The target was the head-tail joining protein from Rhizorhabdus.

Target sequence: MTDPFSFGIGVLFRDAASIPATFHAGGSGAGLPVRVIRSQPDQLVGFGDGDIVMATNLLDIQRSDIADPVTGDEVQLYLNDLRTVPGDRLRLAGQGRLDEEGLTWRCPAEPV

Starting sequence of the minibinder: SINRKRFKTLLKRLRELIKEGFGDDEDAKELFERIDEFLEIIEKEPDLSEEEMREMLTDLYHAMLIVKRRYRRKLRKR

This is the structural model for those sequences.
Amino acid sequence: MTDPFSFGIGVLFRDAASIPATFHAGGSGAGLPVRVIRSQPDQLVGFGDGDIVMATNLLDIQRSDIADPVTGDEVQLYLNDLRTVPGDRLRLAGQGRLDEEGLTWRCPAEPV
Amino acid sequence: SINRKRFKTLLKRLRELIKEGFGDDEDAKELFERIDEFLEIIEKEPDLSEEEMREMLTDLYHAMLIVKRRYRRKLRKR
């Protein structure tokens, strides 16, 4: 049974907390449309051994969108839902961590 | 994209989901207080930008991740 926090997290991810984007395996190609949640950890402080990594950028990516994101993959962010106005482009900088439920990757990333 | 109406609706929906799932759990109180603070900000700030609203939702998302981890730890101690 999915706990209530996981359900609420899914609502946030599928709606307004996430950013429209495209995922580019190996940094090339037209990309696969996805939605990601971007954070910059210098505004977020975690305790102990947790899911929060102290890096310049973290990207949360649904496993249902991308099964195995790896170092060198790139994410193009967009300013609009139609993905016609590009924003920042980020490159995954390390091995992502999957959450305990196996649903969401948390990937360190850096601007390209 | 997000506007003020959608932002308020999401906050109220999330509050209801947490209440139904956890009721009066002390960890859930922290989330309710954060949500209520954000609802107050949206009422006081007529010029709140889309970027500011997304940042607040992202903050709430991260707060939920922290509370989720505490909640799962409590279940495992049983």
């Amino acid at each position: 049974m999915t706990d209530p926090f996981s359900f609420g997290i899914g609502v946030l991810f599928r709606d307004a907390a996430s950013i429209p984007a495209t995922f580019h395996a190996g940094g090339s190609g037209a990309g696969l449309p996805v939605r990601v949640i971007r954070s910059q950890p210098d505004q977020l402080v975690g305790f102990g051994d947790g899911d929060i990594v102290m890096a310049t950028n973290l990207l949360d990516i649904q496993r249902s969108d991308i099964a195995d994101p790896v170092t060198g993959d790139e994410v193009q962010l967009y300013l609009n839902d139609l993905r016609t106005v590009p924003g920042d482009r980020l490159r995954l900088a390390g091995q992502g961590r999957l959450d305990e439920e196996g649903l969401t990757w948390r990937c360190p990333a850096e601007p390209v | 994209s997000i506007n003020r109406k959608r932002f308020k609706t999401l906050l109220k929906r999330l509050r209801e989901l947490i209440k139904e799932g956890f009721g009066d759990d002390e960890d859930a109180k922290e989330l309710f207080e954060r949500i209520d603070e954000f609802l107050e900000i949206i009422e006081k700030e007529p010029d709140l930008s889309e970027e500011e609203m997304r940042e607040m939702l992202t903050d709430l998302y991260h707060a939920m991740l922290i509370v989720k981890r505490r909640y799962r730890r409590k279940l495992r101690k049983r």

All structures and effects on binding described here were computed, by predicting each complex and assessing its interface, and none was measured.

## Step 1: position 10

The first mutation was L to I at position 10, in the binder's first helix. The starting design had not been placed reliably on the target, so L10 had no assignable contacts. The variant performed about equally in silico. It too lacked a dependable binding mode, and the starting sequence remained the working design.

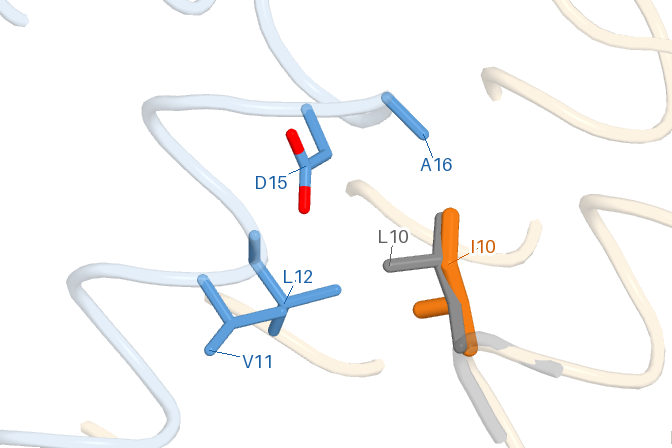
L to I at binder position 10, with the old side chain in gray, the new one in orange, and target residues V11, L12, D15 and A16 in blue. Throughout, dashed lines are the polar contacts of just the one model drawn; the description keeps to bonds found in a majority of the models.

## Step 2: position 58

In the third helix, T was changed to Y at position 58, where the original residue likewise had no known partners. This variant was a poorer predicted binder and was discarded. Tyrosine is much bulkier than threonine, but with neither complex modelled convincingly, no contact could explain the decline.

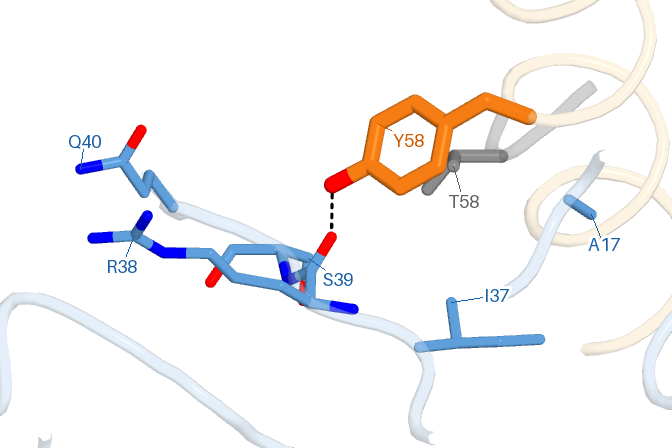
T to Y at binder position 58, with target A17, I37, R38 and S39.

## Step 3: position 57

The neighboring residue, also without defined contacts, was mutated from L to M at position 57. The change was predicted to stabilize the complex and was adopted. A credible binding mode now emerged, with M57 lying against target A16 and A17. The long, flexible methionine may have fitted this shallow nonpolar surface more readily than the forked leucine.

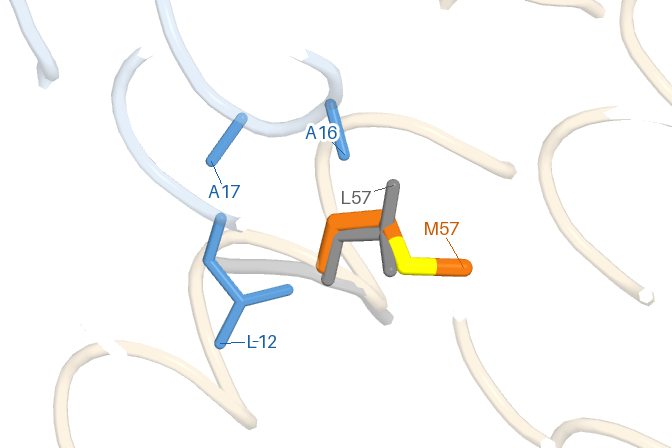
L to M at binder position 57, with target L12, A16 and A17.

## Step 4: position 44

The mutation K to E at position 44 reversed a charge in the second helix, at a residue with no consistent target contact. Predicted binding was essentially unchanged, and lysine was retained. E44 also stayed clear of the target, which probably explained the indifference, although binder M64 gained a contact with target L12.

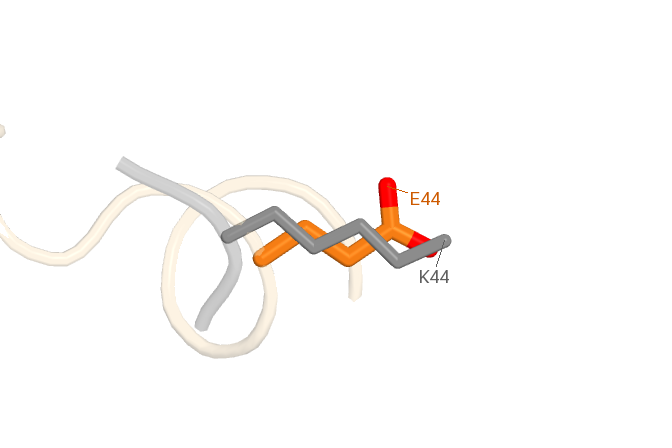
K to E at binder position 44, with no target residue near enough to be drawn.

## Step 5: position 65

Next came L to K at position 65, where the third-helix leucine had rested on target I9. The variant outperformed the working design in silico and replaced it. K65 preserved the I9 contact and added salt bridges to target D60 and D99, while binder M64 met target L12. Lysine appeared to suit this boundary between nonpolar and acidic surface, since its hydrocarbon stem could pack while its amine reached the carboxylates.

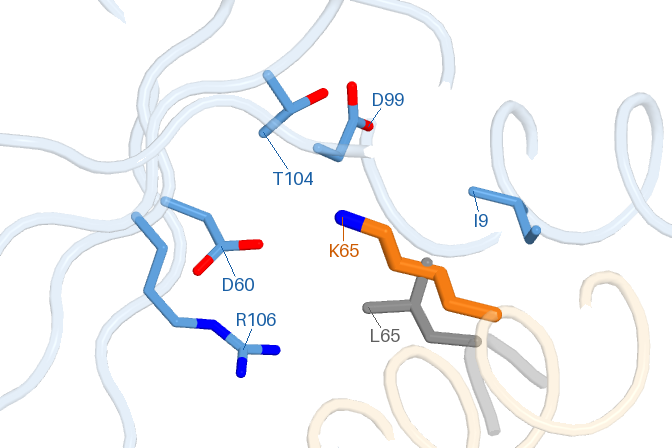
L to K at binder position 65, with target I9, D60, D99, T104 and R106.

## Step 6: position 58

This step introduced T to V at position 58, whose threonine now lay against target I37. The variant was predicted to bind more tightly and was carried forward. V58 contacted both I37 and A17 of the target, and replacing a hydroxyl with a methyl of similar size plausibly matched these nonpolar neighbors better.

Elsewhere, binder M57 gained target L12 as binder M64 lost it, and binder K65 lost its salt bridge to target D60. Binder R6 traded a hydrogen bond to the backbone of target D15 for a salt bridge with that residue.

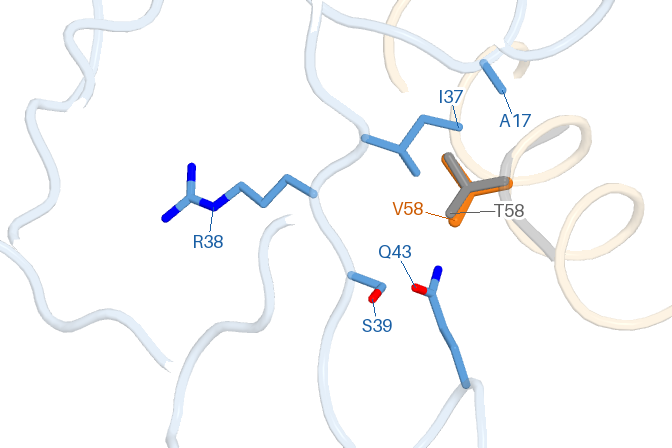
T to V at binder position 58, with target A17, I37, R38 and S39.

## Step 7: position 57

The mutation M to F at position 57 replaced a side chain that covered target L12, A16 and A17. The two designs were comparable by the score, so methionine stayed. F57 touched the same residues, suggesting that the site could accommodate an aromatic ring but gained nothing from it.

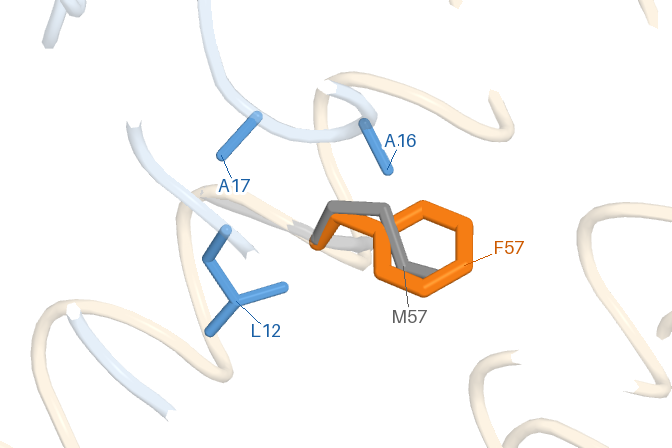
M to F at binder position 57, with target L12, A16 and A17.

## Step 8: positions 10, 22 and 62

Three mutations were combined: L to I at position 10, F to P at position 22 and H to N at position 62. L10 had contacted target V11 and A16, and the loop residue F22 target P4 and F5. H62, in the third helix, had hydrogen-bonded to target S39 and R106 and leaned on target S39 and L44.

The combination was a better predicted binder and became the working design. I10 lay against target D15 and A16, P22 kept the partners of F22, and N62 preserved both hydrogen bonds and the L44 contact. Binder V58 gained target S39, whereas binder R76 lost a salt bridge to target E100. Proline may have stiffened the loop, and asparagine offered similar polar bonding with less bulk, but no single mutation could be credited. The isoleucine had been neutral alone, though in a design without a defined binding mode.

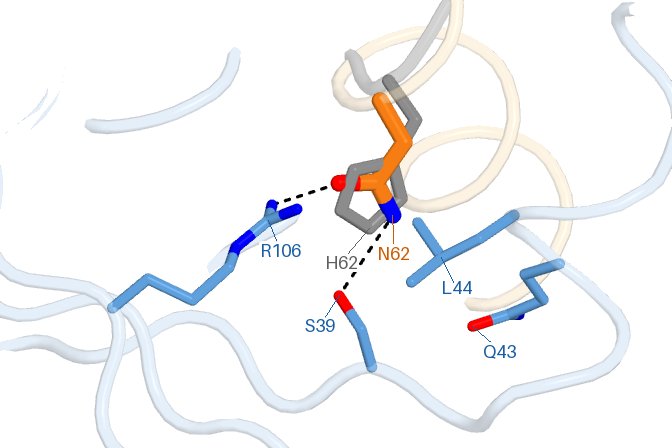
H to N at binder position 62, with target S39, Q43, L44 and R106.

## Step 9: positions 28 and 54

The mutations A to V at position 28 and R to V at position 54 were made together. A28, in the second helix, had only grazed target F5, while R54, in the third, had lain across target A17 and I19. The pair was superior by the score and was kept. V28 still only brushed F5, V54 retained A17 alone, and binder R6 returned to its backbone hydrogen bond with target D15. A compact nonpolar residue may have suited the A17 surface, but the contacts offered no clear explanation and the two effects were not separated.

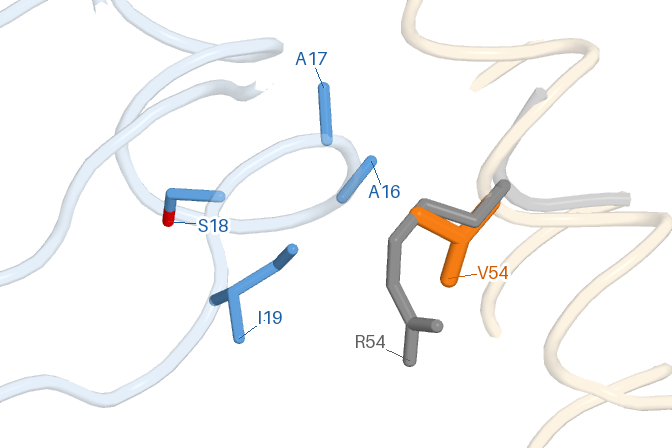
R to V at binder position 54, with target A16, A17, S18 and I19.

## Step 10: position 2

Near the binder's N-terminus, I was changed to L at position 2, which had no persistent target contact. Predicted stability of the complex hardly moved, and the mutation was not kept. L2 also lay outside the interface. Contacts of binder R13 with target F7 and binder R72 with target E101 disappeared at no evident cost.

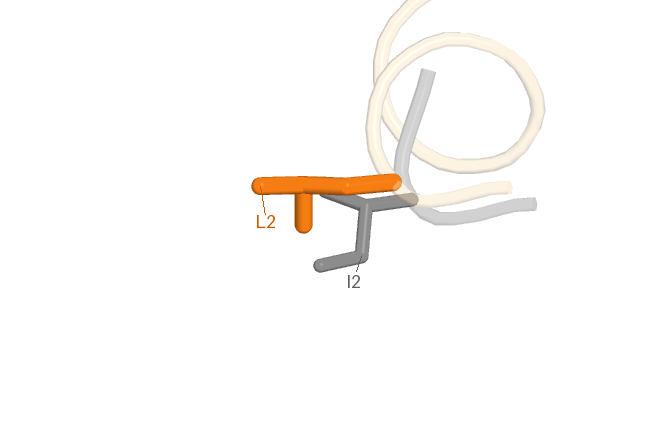
I to L at binder position 2, with no target residue within drawing range.

## Step 11: positions 17, 57 and 67

This step joined L to R at position 17, M to R at position 57 and V to I at position 67. L17, in the first helix, had touched target P4 and F7; M57 had covered target L12, A16 and A17; and V67, in the third helix, had met target F5.

The variant was predicted to bind far more weakly and was rejected. R17 kept F7 and hydrogen-bonded to the backbone of target T2 but lost P4, R57 lost L12, and I67 remained on F5. Binder R6, F7 and R13 also lost contacts. Placing two charges on nonpolar surface was a likely cause, although the individual contributions were unresolved.

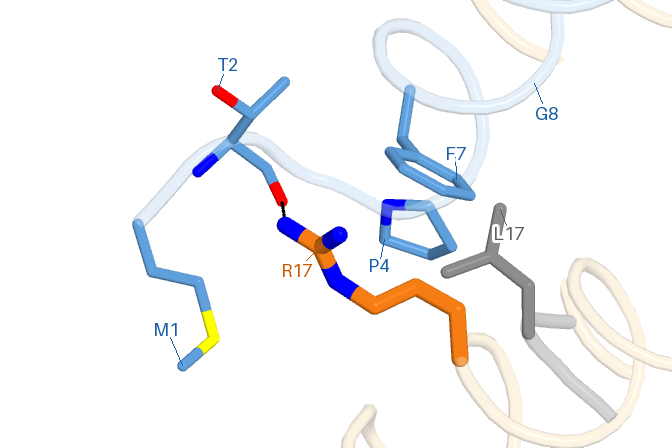
L to R at binder position 17, with target T2, P4, F7 and G8.

## Step 12: position 57

The methionine over target L12, A16 and A17 was next mutated on its own, M to I at position 57. This was predicted to destabilize the complex severely, and the working design stood. I57 touched the same residues, so its partners alone did not explain the result. However, binder F7 lost target A16, binder L17 lost target P4, and binder R13 moved from target F7 to V11 and D15. Unlike methionine and phenylalanine, isoleucine branches at the β-carbon, and bulk so near the backbone may have altered how the helices sat.

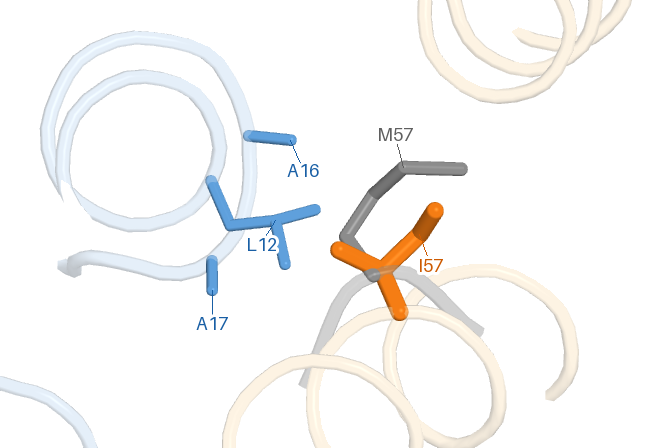
M to I at binder position 57, with target L12, A16 and A17.

## Step 13: position 61

The mutation Y to V at position 61 replaced a third-helix residue that contacted target I9, L12, F13, I37 and D60 and hydrogen-bonded to that aspartate. The variant underperformed drastically in silico and was dropped. It could no longer be positioned reliably on the target. Tyrosine had probably served as an anchor, its ring filling a hydrophobic pocket and its hydroxyl engaging D60, and the short valine could do neither.

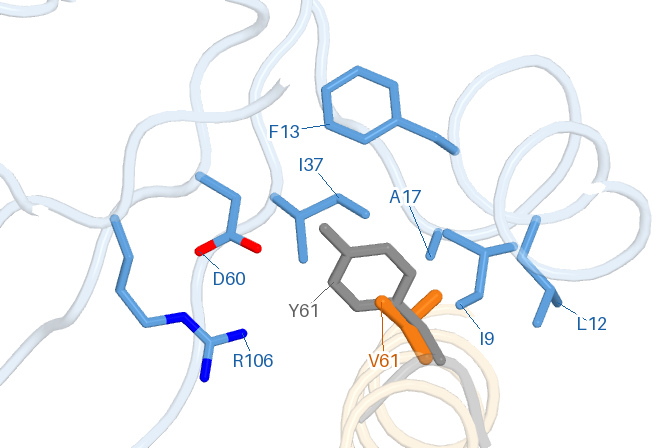
Y to V at binder position 61, laid onto the earlier design's pose, with target I9, L12, F13, I37 and D60.

## Step 14: positions 17 and 60

Here L to R at position 17 was paired with L to F at position 60. The first leucine had contacted target P4 and F7, and the second, in the third helix, target L12. The result was a much poorer predicted binder and was set aside. R17 retained only F7, F60 stayed on L12, and contacts shifted along the binder's first helix. Both variants carrying R17 had fared badly, consistent with a nonpolar preference there, but it was never tested alone and crowding by F60 was also possible.

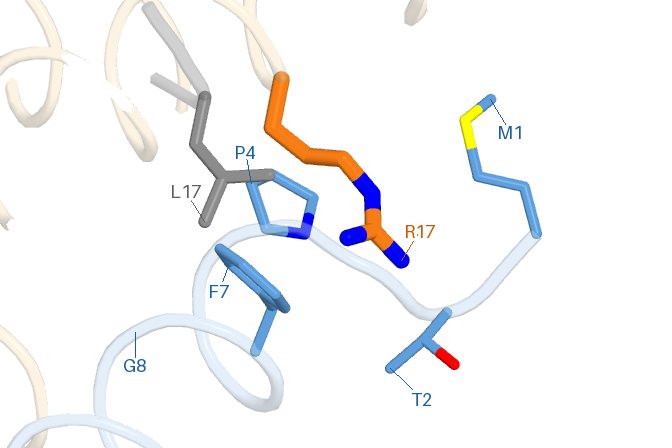
L to R at binder position 17, with target P4, F7 and G8.

## Step 15: position 76

Near the end of the third helix, R was changed to E at position 76. In the working design, this arginine again formed a salt bridge with target E100. The variant was on a par in silico and was not adopted. E76 made no lasting contact, while binder I66 reached target F47 and binder R69 paired with target D49. The lost salt bridge was probably peripheral and worth little.

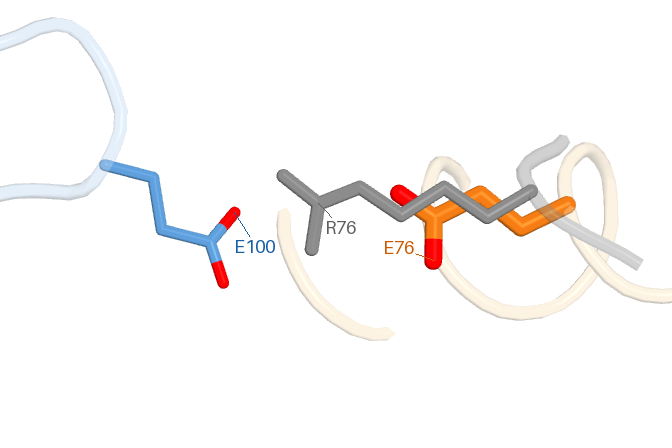
R to E at binder position 76, with target E100.

## Step 16: positions 2 and 73

The mutation I to L at position 2, outside the interface, was combined with R to A at position 73, whose arginine also paired with target E100. Predicted binding stayed about level, and neither mutation was retained. Neither new residue engaged the target consistently. Since L2 had been neutral alone, the R73 salt bridge seemed dispensable, perhaps because several binder arginines shared that glutamate.

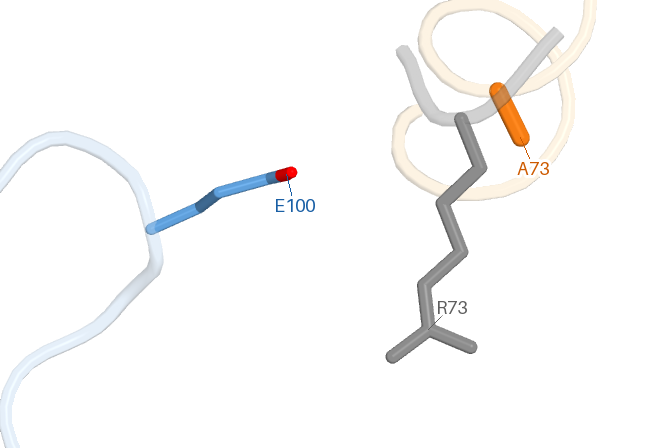
R to A at binder position 73, with target E100.

## Step 17: position 69

Another partner of target E100 was altered by R to K at position 69. The variant was neither superior nor inferior by the score, and arginine was kept. The shorter lysine preserved the charge but scarcely reached E100, again suggesting that no single salt bridge to this loop residue was essential.

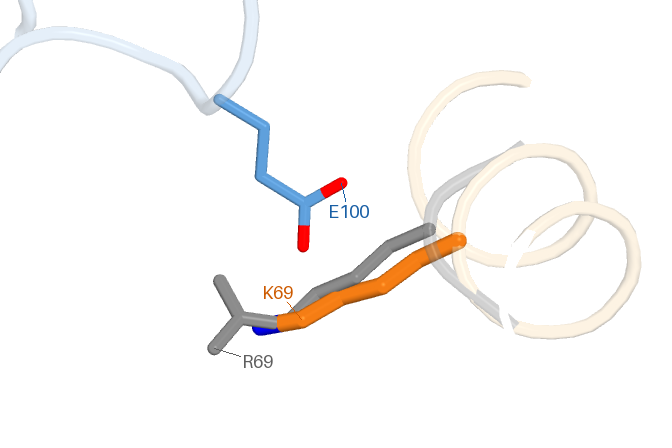
R to K at binder position 69, with target E100.

## Step 18: position 14

In the first helix, L was mutated to F at position 14, where the leucine sat against target G8 and L12. The change was predicted to destabilize the complex greatly and was rejected. F14 kept both partners and added target V11, but binder I10 lost target D15 and binder L17 lost target P4. Binder E30 and L31 now met target F47. Glycine allows a neighboring helix to approach closely, and the larger ring may have disrupted that fit.

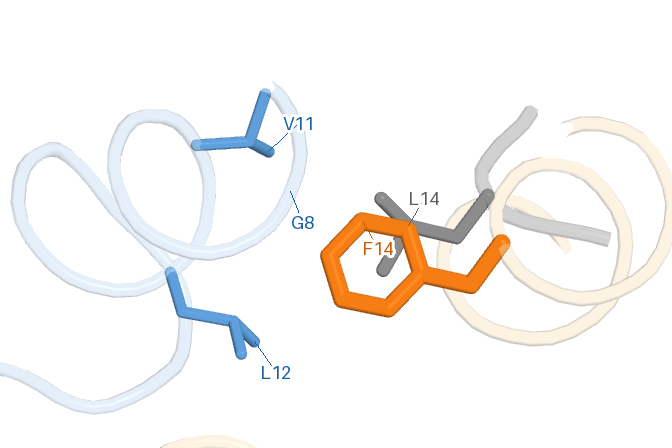
L to F at binder position 14, with target G8, V11 and L12.

## The resulting design

The best design overall was that of step 9. It was a far better predicted binder than the starting sequence and had a confidently modelled interface. It carried I10, P22, V28, V54, M57, V58, N62 and K65.

Final sequence: SINRKRFKTILKRLRELIKEGPGDDEDVKELFERIDEFLEIIEKEPDLSEEEMVEMMVDLYNAMKIVKRRYRRKLRKR

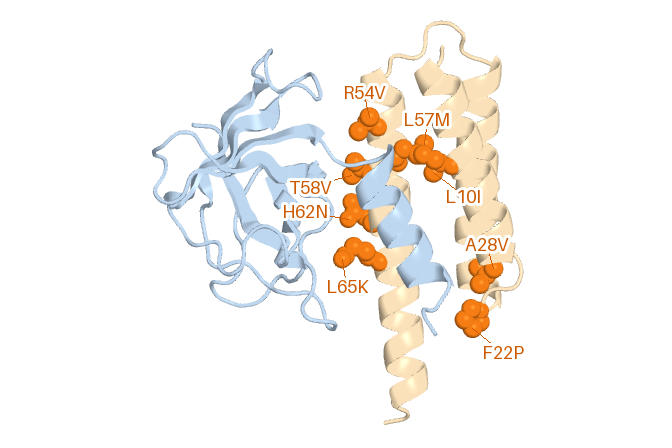
The whole final complex, with the target in pale blue, the binder in pale orange and the side chains that differ from the start as orange spheres.

The predictions favored a binder that enclosed the target's hydrophobic helical segment, P4 to A16, with its first and third helices. The apparent anchor was tyrosine at binder position 61, set among target I9, L12, F13 and I37 and hydrogen-bonded to target D60. Beside it, they favored methionine or phenylalanine at position 57, over target L12, A16 and A17, and a small nonpolar residue at 58, against target I37. Leucine suited position 14, over target G8, and probably position 17, over target P4 and F7. Binder I18, P22, L31, M64, V67 and Y71 surrounded target F5, although their individual importance was not established.

At the polar edge, the predictions favored lysine at binder position 65, spanning target I9 and D99, and the design retained hydrogen bonds from position 62 to target S39 and R106. Individual salt bridges from positions 69, 73 and 76 to target E100 mattered little. The changes to avoid, according to the predictions, were shortening Y61, placing β-branched isoleucine at 57, enlarging L14 to an aromatic residue and, less certainly, putting arginine on the nonpolar surfaces facing positions 17 and 57.